Side-chain substitutions in a nanobody against a fungal Roadblock/LAMTOR2 protein

The target was a Roadblock/LAMTOR2 domain-containing protein from Agaricomycetes, and the sequence used may represent one domain of it. The site was a largely hydrophobic surface formed by the N-terminal segment, a helix toward the C-terminus, and neighbouring strands and loops.

Target sequence: MLMLSTLHTLLSQVLSSPNLHTAVLLTPSGELVSSASEPARPKDEVRIIVGLCGEVWQETREQGCGMVDSELGRIIVLPVDEFEDGPEQVFSEEHQPLMLLALNATDAVEWDELQSKGKALATHLAKPLSKFRELMTVPKPSPSTTAATSPAPPRP

Starting nanobody (VHH): EVQLVESGGGLVQPGRSLTLSCAASGFTVEEYAMGWYRQAPGKQRELVAAILFLMTNYIDSVRGRFTISRDNAKNSIYLQMNSLRPEDTALYYCARIEIDDETDSLIVYWGQGTQVTVSS

Co-folded model of the target and the binder:
């Protein structure tokens, strides 16, 4: 079950101290949803990462991934969504993912490792977040899973 | 004790606005998916708006007219309903929504509901 405390735990689990040290989950507009960092990292640096990731996404969303070598180290920005489109153009100003995942690391972490870990976590988060979107949607031409059981009145 | 208490319903003319409120106790609204269901006479209860973290979603018939929001300090959620139509007449329920990843089923905890009637 997806809860705010679960997000923090999942973000914490992707970290690999000391080099892969920060993970954040954002809205596509750059608002912080959840973060995890090693305890020694200054919170103002996490806030800088959050702001930077929003801007990076705006510049790279049509490519589906952002990768930046910054003064705060390596940063990857990945979309969190389930991809149903076959080919290509997935994201634009009018078509945004559910969330963005960003990882920040030193240059001791290879880009292949950042991509691998980031994509794995983004894929893991995409399923429960997509079920939230499906709560409201009449199924597209191919109906999705729709098991729903409503409990009775409030618990005493 | 887990409780959801709705308020703000009433009788209004078409085109007017209402704000529904839901005060929660026994849990933190920020931690869960929260939503508003409605049940019109003779119809099944339907989810019309939901919020999870910073994501919101709506059914098409209310999109652009209704806005769900959350106030974590007051442990409350709200539904701003603008441009009300007679078809919006229903008993509105605040809900905590739990999505079971393994079974794809929902567990929904409702309040008592607040009546909204849109009539000339």
């Amino acid at each position: 079950m997806l809860m705010l405390s679960t997000l923090h735990t999942l973000l914490s689990q992707v970290l690999s101290s000391p080099n892969l040290h920060t993970a954040v989950l954002l809205t596509p507009s750059g608002e912080l949803v959840s973060s995890a960092s090693e305890p020694a990292r200054p919170k103002d640096e996490v806030r800088i990462i959050v702001g930077l990731c929003g801007e990076v996404w705006q510049e790279t969303r049509e490519q589906g991934c952002g990768m930046v070598d910054s003064e705060l180290g390596r940063i990857i920005v990945l979309p969190v969504d389930e991809f149903e489109d076959g080919p290509e153009q997935v994201f634009s100003e009018e078509h945004q993912p559910l969330m963005l995942l960003a990882l920040n690391a030193t240059d001791a972490v290879e880009w292949d490792e950042l991509q691998s870990k980031g994509k794995a976590l983004a894929t893991h988060l995409a399923k429960p977040l997509s079920k939230f979107r499906e709560l409201m949607t009449v199924p597209k031409p191919s109906p999705s899973t729709t098991a729903a059981t409503s409990p009775a009145p409030p618990r005493p | 004790e887990v409780q959801l208490v709705e308020s703000g319903g009433g009788l209004v003319q078409p085109g007017r606005s209402l704000t529904l409120s839901c005060a929660a106790s026994g849990f933190t609204v920020e931690e869960y998916a929260m939503g508003w269901y409605r049940q019109a006479p003779g119809k099944q209860r339907e989810l019309v708006a939901a919020i999870l973290f910073l994501m919101t979603n709506y059914i098409d018939s209310v999109r652009g007219r209704f806005t769900i929001s959350r106030d974590n300090a007051k442990n409350s959620i709200y539904l701003q309903m603008n441009s009300l139509r007679p078809e919006d007449t229903a008993l509105y329920y605040c809900a905590r929504i739990e999505i079971d990843d393994e079974t794809d089923s929902l567990i929904v905890y409702w309040g008592q509901g607040t009546q909204v009637t849109v009539s000339s």

Residues were numbered sequentially along each chain, not by an antibody scheme. All structures and outcomes were computed, and none was measured experimentally. Each trial altered the best design so far, called the parent, and was compared with it.

Trial 1 combined I97F and S105M in CDR3. I97 lay against target L135, while S105 had no steady contact. The pair was predicted to impair binding severely. No reliable pose emerged, so the cause was uncertain, although a phenyl ring may have been too bulky at position 97.

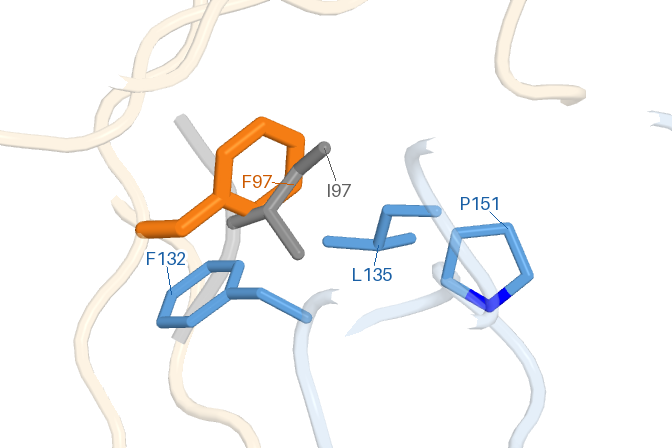
Binder I97F near target F132, L135 and P151, with the old side chain in gray, the new one in orange and target residues in blue. Each close-up shows one of several predicted models, with close polar atoms joined by dashes; the text follows the consensus of the predictions, so the two can differ.

Trial 2 introduced Y32T in CDR1, where the tyrosine rested on target M3. This was predicted to improve binding, and the variant became the parent. The threonine only grazed target L2, but the pose shifted and binder E31 gained a backbone-to-backbone hydrogen bond with target L4. Removing the ring probably let CDR1 settle better against the target's N-terminus.

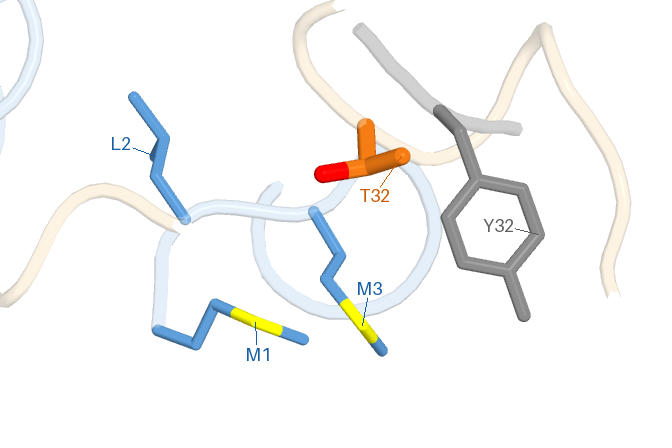
Binder Y32T beside target M1, L2 and M3.

Trial 3 paired T56V with N57W in CDR2. T56 brushed target F132, whereas N57 packed against target F132 and M136 and hydrogen-bonded to the backbone of R133. A large impairment of binding was predicted. V56 made no steady contact, and W57 kept the packing without the hydrogen bond. In the shifted pose, binder A33 and D104 gained packing, but binder F53 lost target L129 and binder M55 lost target F132. The indole may have displaced CDR2, though neither substitution was tested alone.

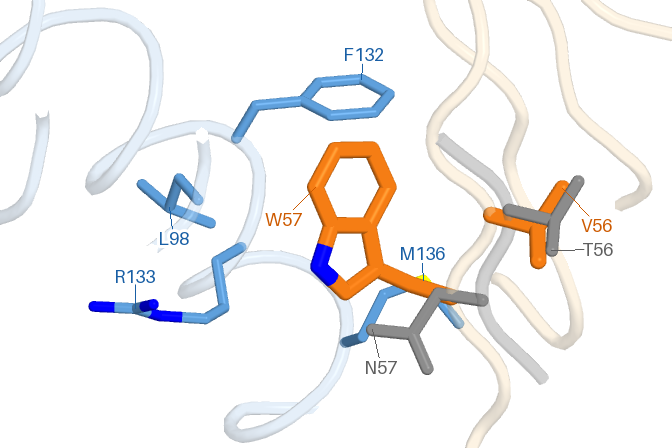
Binder N57W and T56V with target L98, F132, R133 and M136.

Trial 4 made F53L and I59F, also in CDR2. F53 sat among target L2, M3, L4, L7, V33 and L129, while I59 scarcely reached target M136. Together they were predicted to impair binding greatly. F59 remained marginal, L53 retained only target L4, L7 and V33, and binder E31 lost its hydrogen bond to the backbone of target S5. Incomplete filling of the hydrophobic pocket by leucine was a plausible cause, but I59F may have contributed.

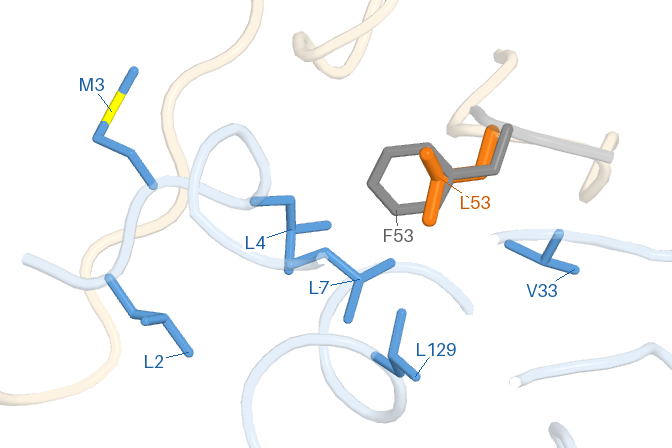
Binder F53L among target L2, M3, L4, L7, V33 and L129.

Trial 5 tested E31R in CDR1. The glutamate residue hydrogen-bonded to the backbone of target L4 and S5 and to the S5 side chain. The charge reversal was predicted to impair binding sharply, and the complex could not be modelled with confidence. A carboxylate suits the exposed amide groups at the start of a helix, and arginine probably could not take over that role.

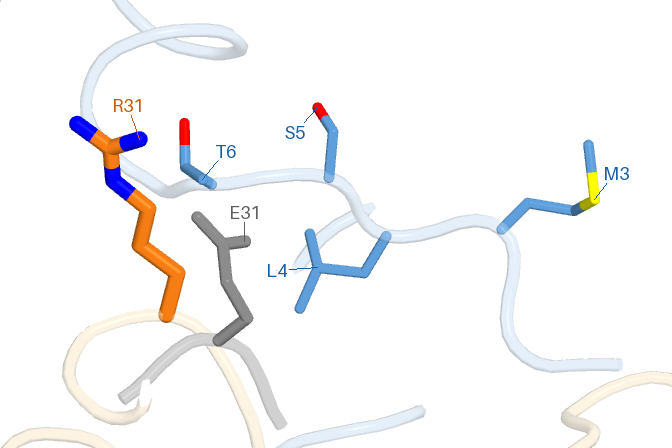
Binder E31R near target M3, L4, S5 and T6.

Trial 6 applied F53Y to the ring held among target L2, M3, L4, L7, V33 and L129. The added hydroxyl was predicted to impair binding severely. The pose moved, leaving Y53 against only target L7 and L129. Binder E31 lost its backbone-to-backbone bond and binder E98 left target M1, although binder D104 gained packing on target K131. The pocket apparently could not accommodate a polar tip on the ring.

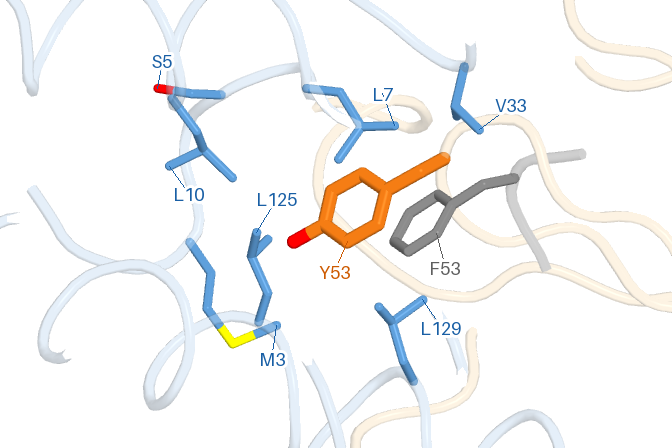
Binder F53Y with target M3, L7, V33 and L129.

Trial 7 made T56N at a CDR2 position in only glancing contact with target F132. Predicted binding was essentially unchanged, and the parent was kept. The asparagine was equally peripheral, which probably explained the tolerance. The salt bridge between binder D104 and target K131 disappeared without evident cost.

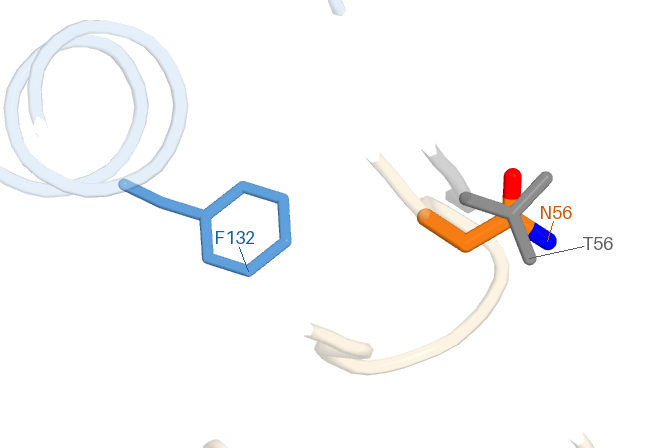
Binder T56N beside target F132.

Trial 8 introduced L52I in CDR2, where the leucine lay against target F132. The substitution was predicted to impair binding. Isoleucine kept that contact and added target L2, but the pose shifted. Branching closer to the backbone may have disturbed the seating of the loop, although the contacts alone did not explain the loss.

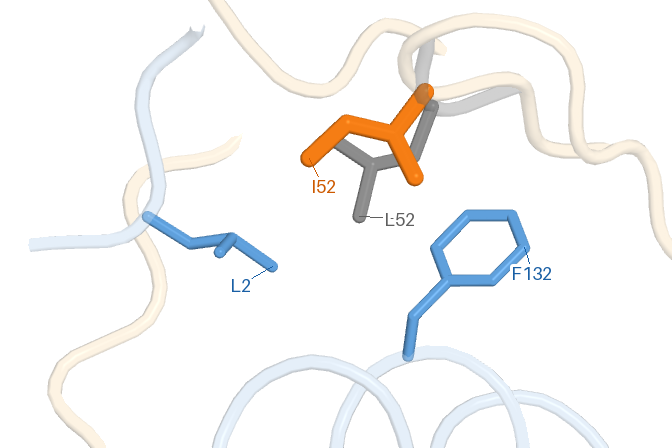
Binder L52I with target L2 and F132.

Trial 9 placed D101F in CDR3, where the aspartate rested on target P128. It was predicted to improve binding and was carried forward. The phenylalanine kept that contact and reached target M1, L2, T6, L10, H124 and L125, while binder I99 also gained target P128. The ring appeared to fill a mostly nonpolar groove between the target's helices that a short, charged side chain could not exploit.

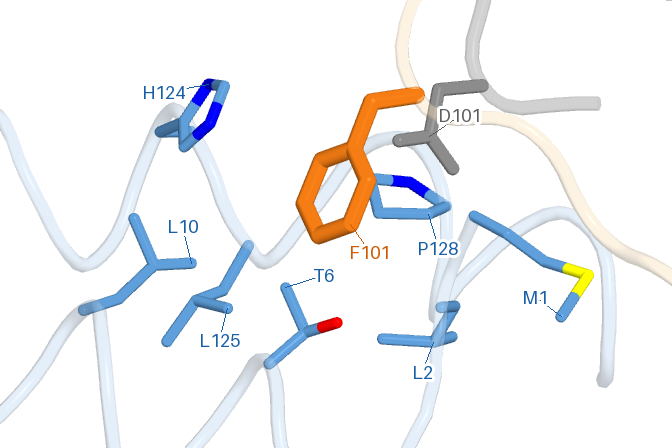
Binder D101F among target M1, L2, T6, L10, H124, L125 and P128.

Trial 10 combined T32G and T56D, replacing threonines that lightly touched target L2 and F132, respectively. Little change in binding was predicted, so the parent stayed. G32 still grazed target L2, and D56 had no steady partner. Binder L52 gained target L2, while binder F53 lost target L129. The tolerance of glycine suggested that the earlier gain at position 32 came from removing tyrosine more than from adding threonine.

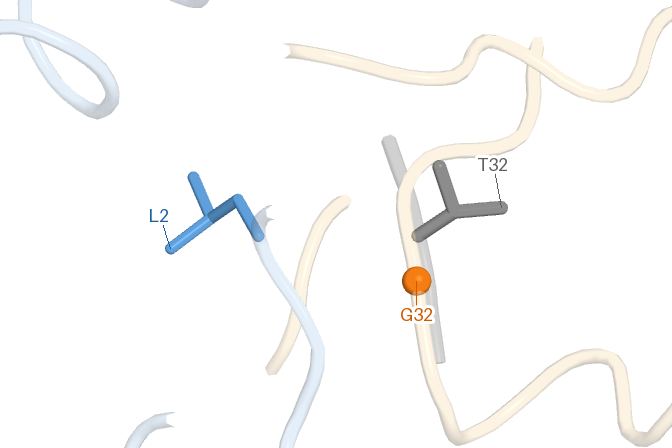
Binder T32G beside target L2.

Trial 11 tested T103Q in CDR3, at a residue whose backbone hydrogen-bonded to target K131. It left predicted binding about the same and was not retained. Glutamine preserved the bond, as might be expected of a main-chain interaction, although binder F53 again lost target L129.

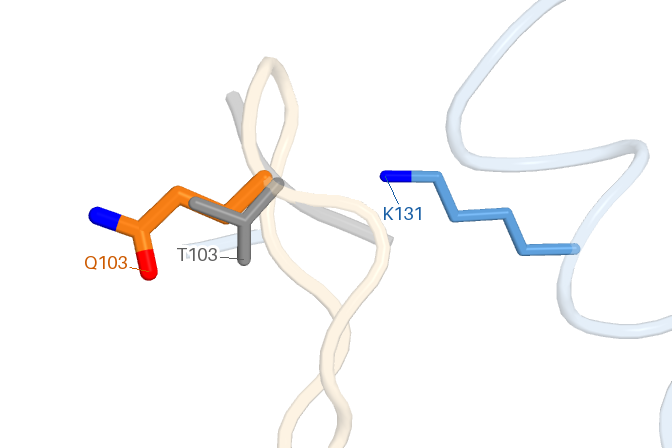
Binder T103Q beside target K131.

Trial 12 joined N57S with S105K. In the parent, N57 lay against target F132 and M136, and S105 lacked a steady contact. The predicted effect on binding was neutral, and neither was kept. S57 maintained the packing and K105 remained free, while binder L52 gained target L2 and binder I59 gained target M136. Position 57 thus seemed to accept a small polar residue more readily than a large aromatic one.

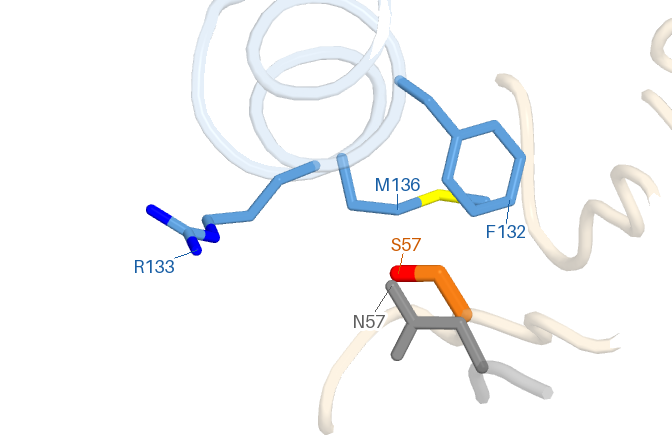
Binder N57S with target F132, R133 and M136.

Trial 13 made D100S and L106P in CDR3. The D100 backbone hydrogen-bonded to target K131, and L106 packed against target L135 and P143. The pair was predicted to improve binding, and both entered the parent. S100 kept the bond, P106 only skimmed target L135, A147 and A148, and binder Y109 gained packing on target P151. Proline may have stiffened the loop, or removing a charge may have helped, but the two effects were not separated.

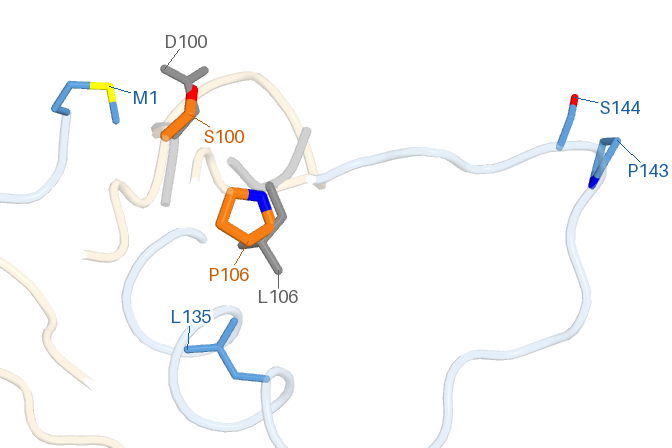
Binder L106P and D100S with target M1, L135, P143 and S144.

Trial 14 introduced E102D, shortening a CDR3 side chain that hardly reached target K131. Binding was predicted to stay much as it was, and the parent was retained. Aspartate made the same faint contact, consistent with a minor role for side-chain length here.

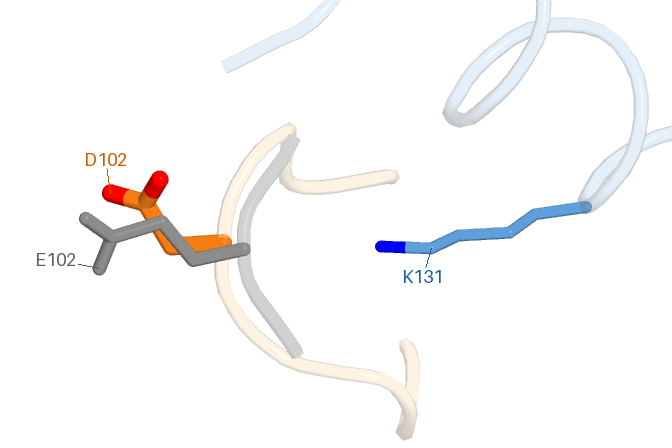
Binder E102D beside target K131.

Trial 15 tested S100I, where the serine's backbone bonded to target K131. No appreciable change in binding was predicted, and serine was kept. Isoleucine preserved the bond and added packing on target M1. Binder F101 gained a backbone hydrogen bond to target K131, but binder Y109 lost target P151, so gains and losses may have cancelled.

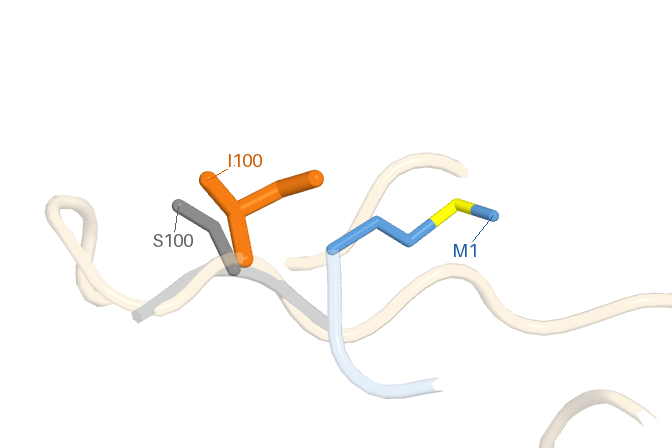
Binder S100I beside target M1.

The best design overall came from trial 13 and carried Y32T, D100S, D101F and L106P. It was predicted to bind far better than the starting nanobody, and its interface was modelled with confidence.

Final sequence: EVQLVESGGGLVQPGRSLTLSCAASGFTVEETAMGWYRQAPGKQRELVAAILFLMTNYIDSVRGRFTISRDNAKNSIYLQMNSLRPEDTALYYCARIEISFETDSPIVYWGQGTQVTVSS

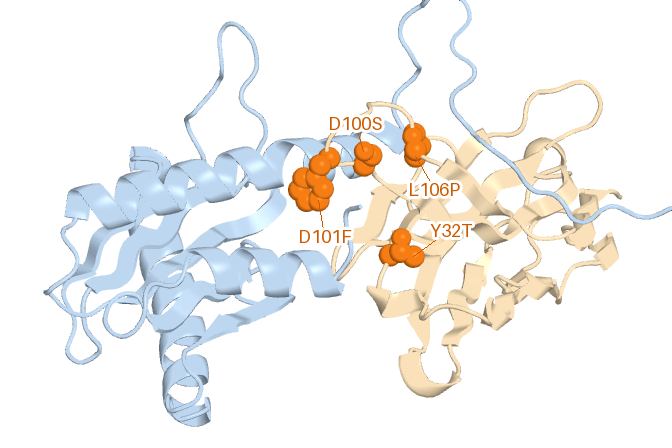
The final complex, with the target in pale blue, the binder in pale orange and side chains that differ from the start as orange spheres.

Taken together, the predictions favored a binder with phenylalanine at positions 53 and 101, filling hydrophobic recesses beside the target's N-terminal helix, and glutamate at 31 to accept hydrogen bonds at that helix's start. They also favored a small residue at 32, leucine at 52, a compact polar residue at 57, and S100 together with P106. Binder L47, M55, I97 and I99 supplied further nonpolar packing around target F132 and L135, while CDR3 held target K131 through its backbone. Binder positions 56, 100, 102 and 103 tolerated some variation. The changes to avoid, by these predictions, were arginine at 31, tyrosine at 53 and isoleucine at 52, and, less certainly because each was tested in a pair, leucine at 53 and bulky aromatics at 57 or 97.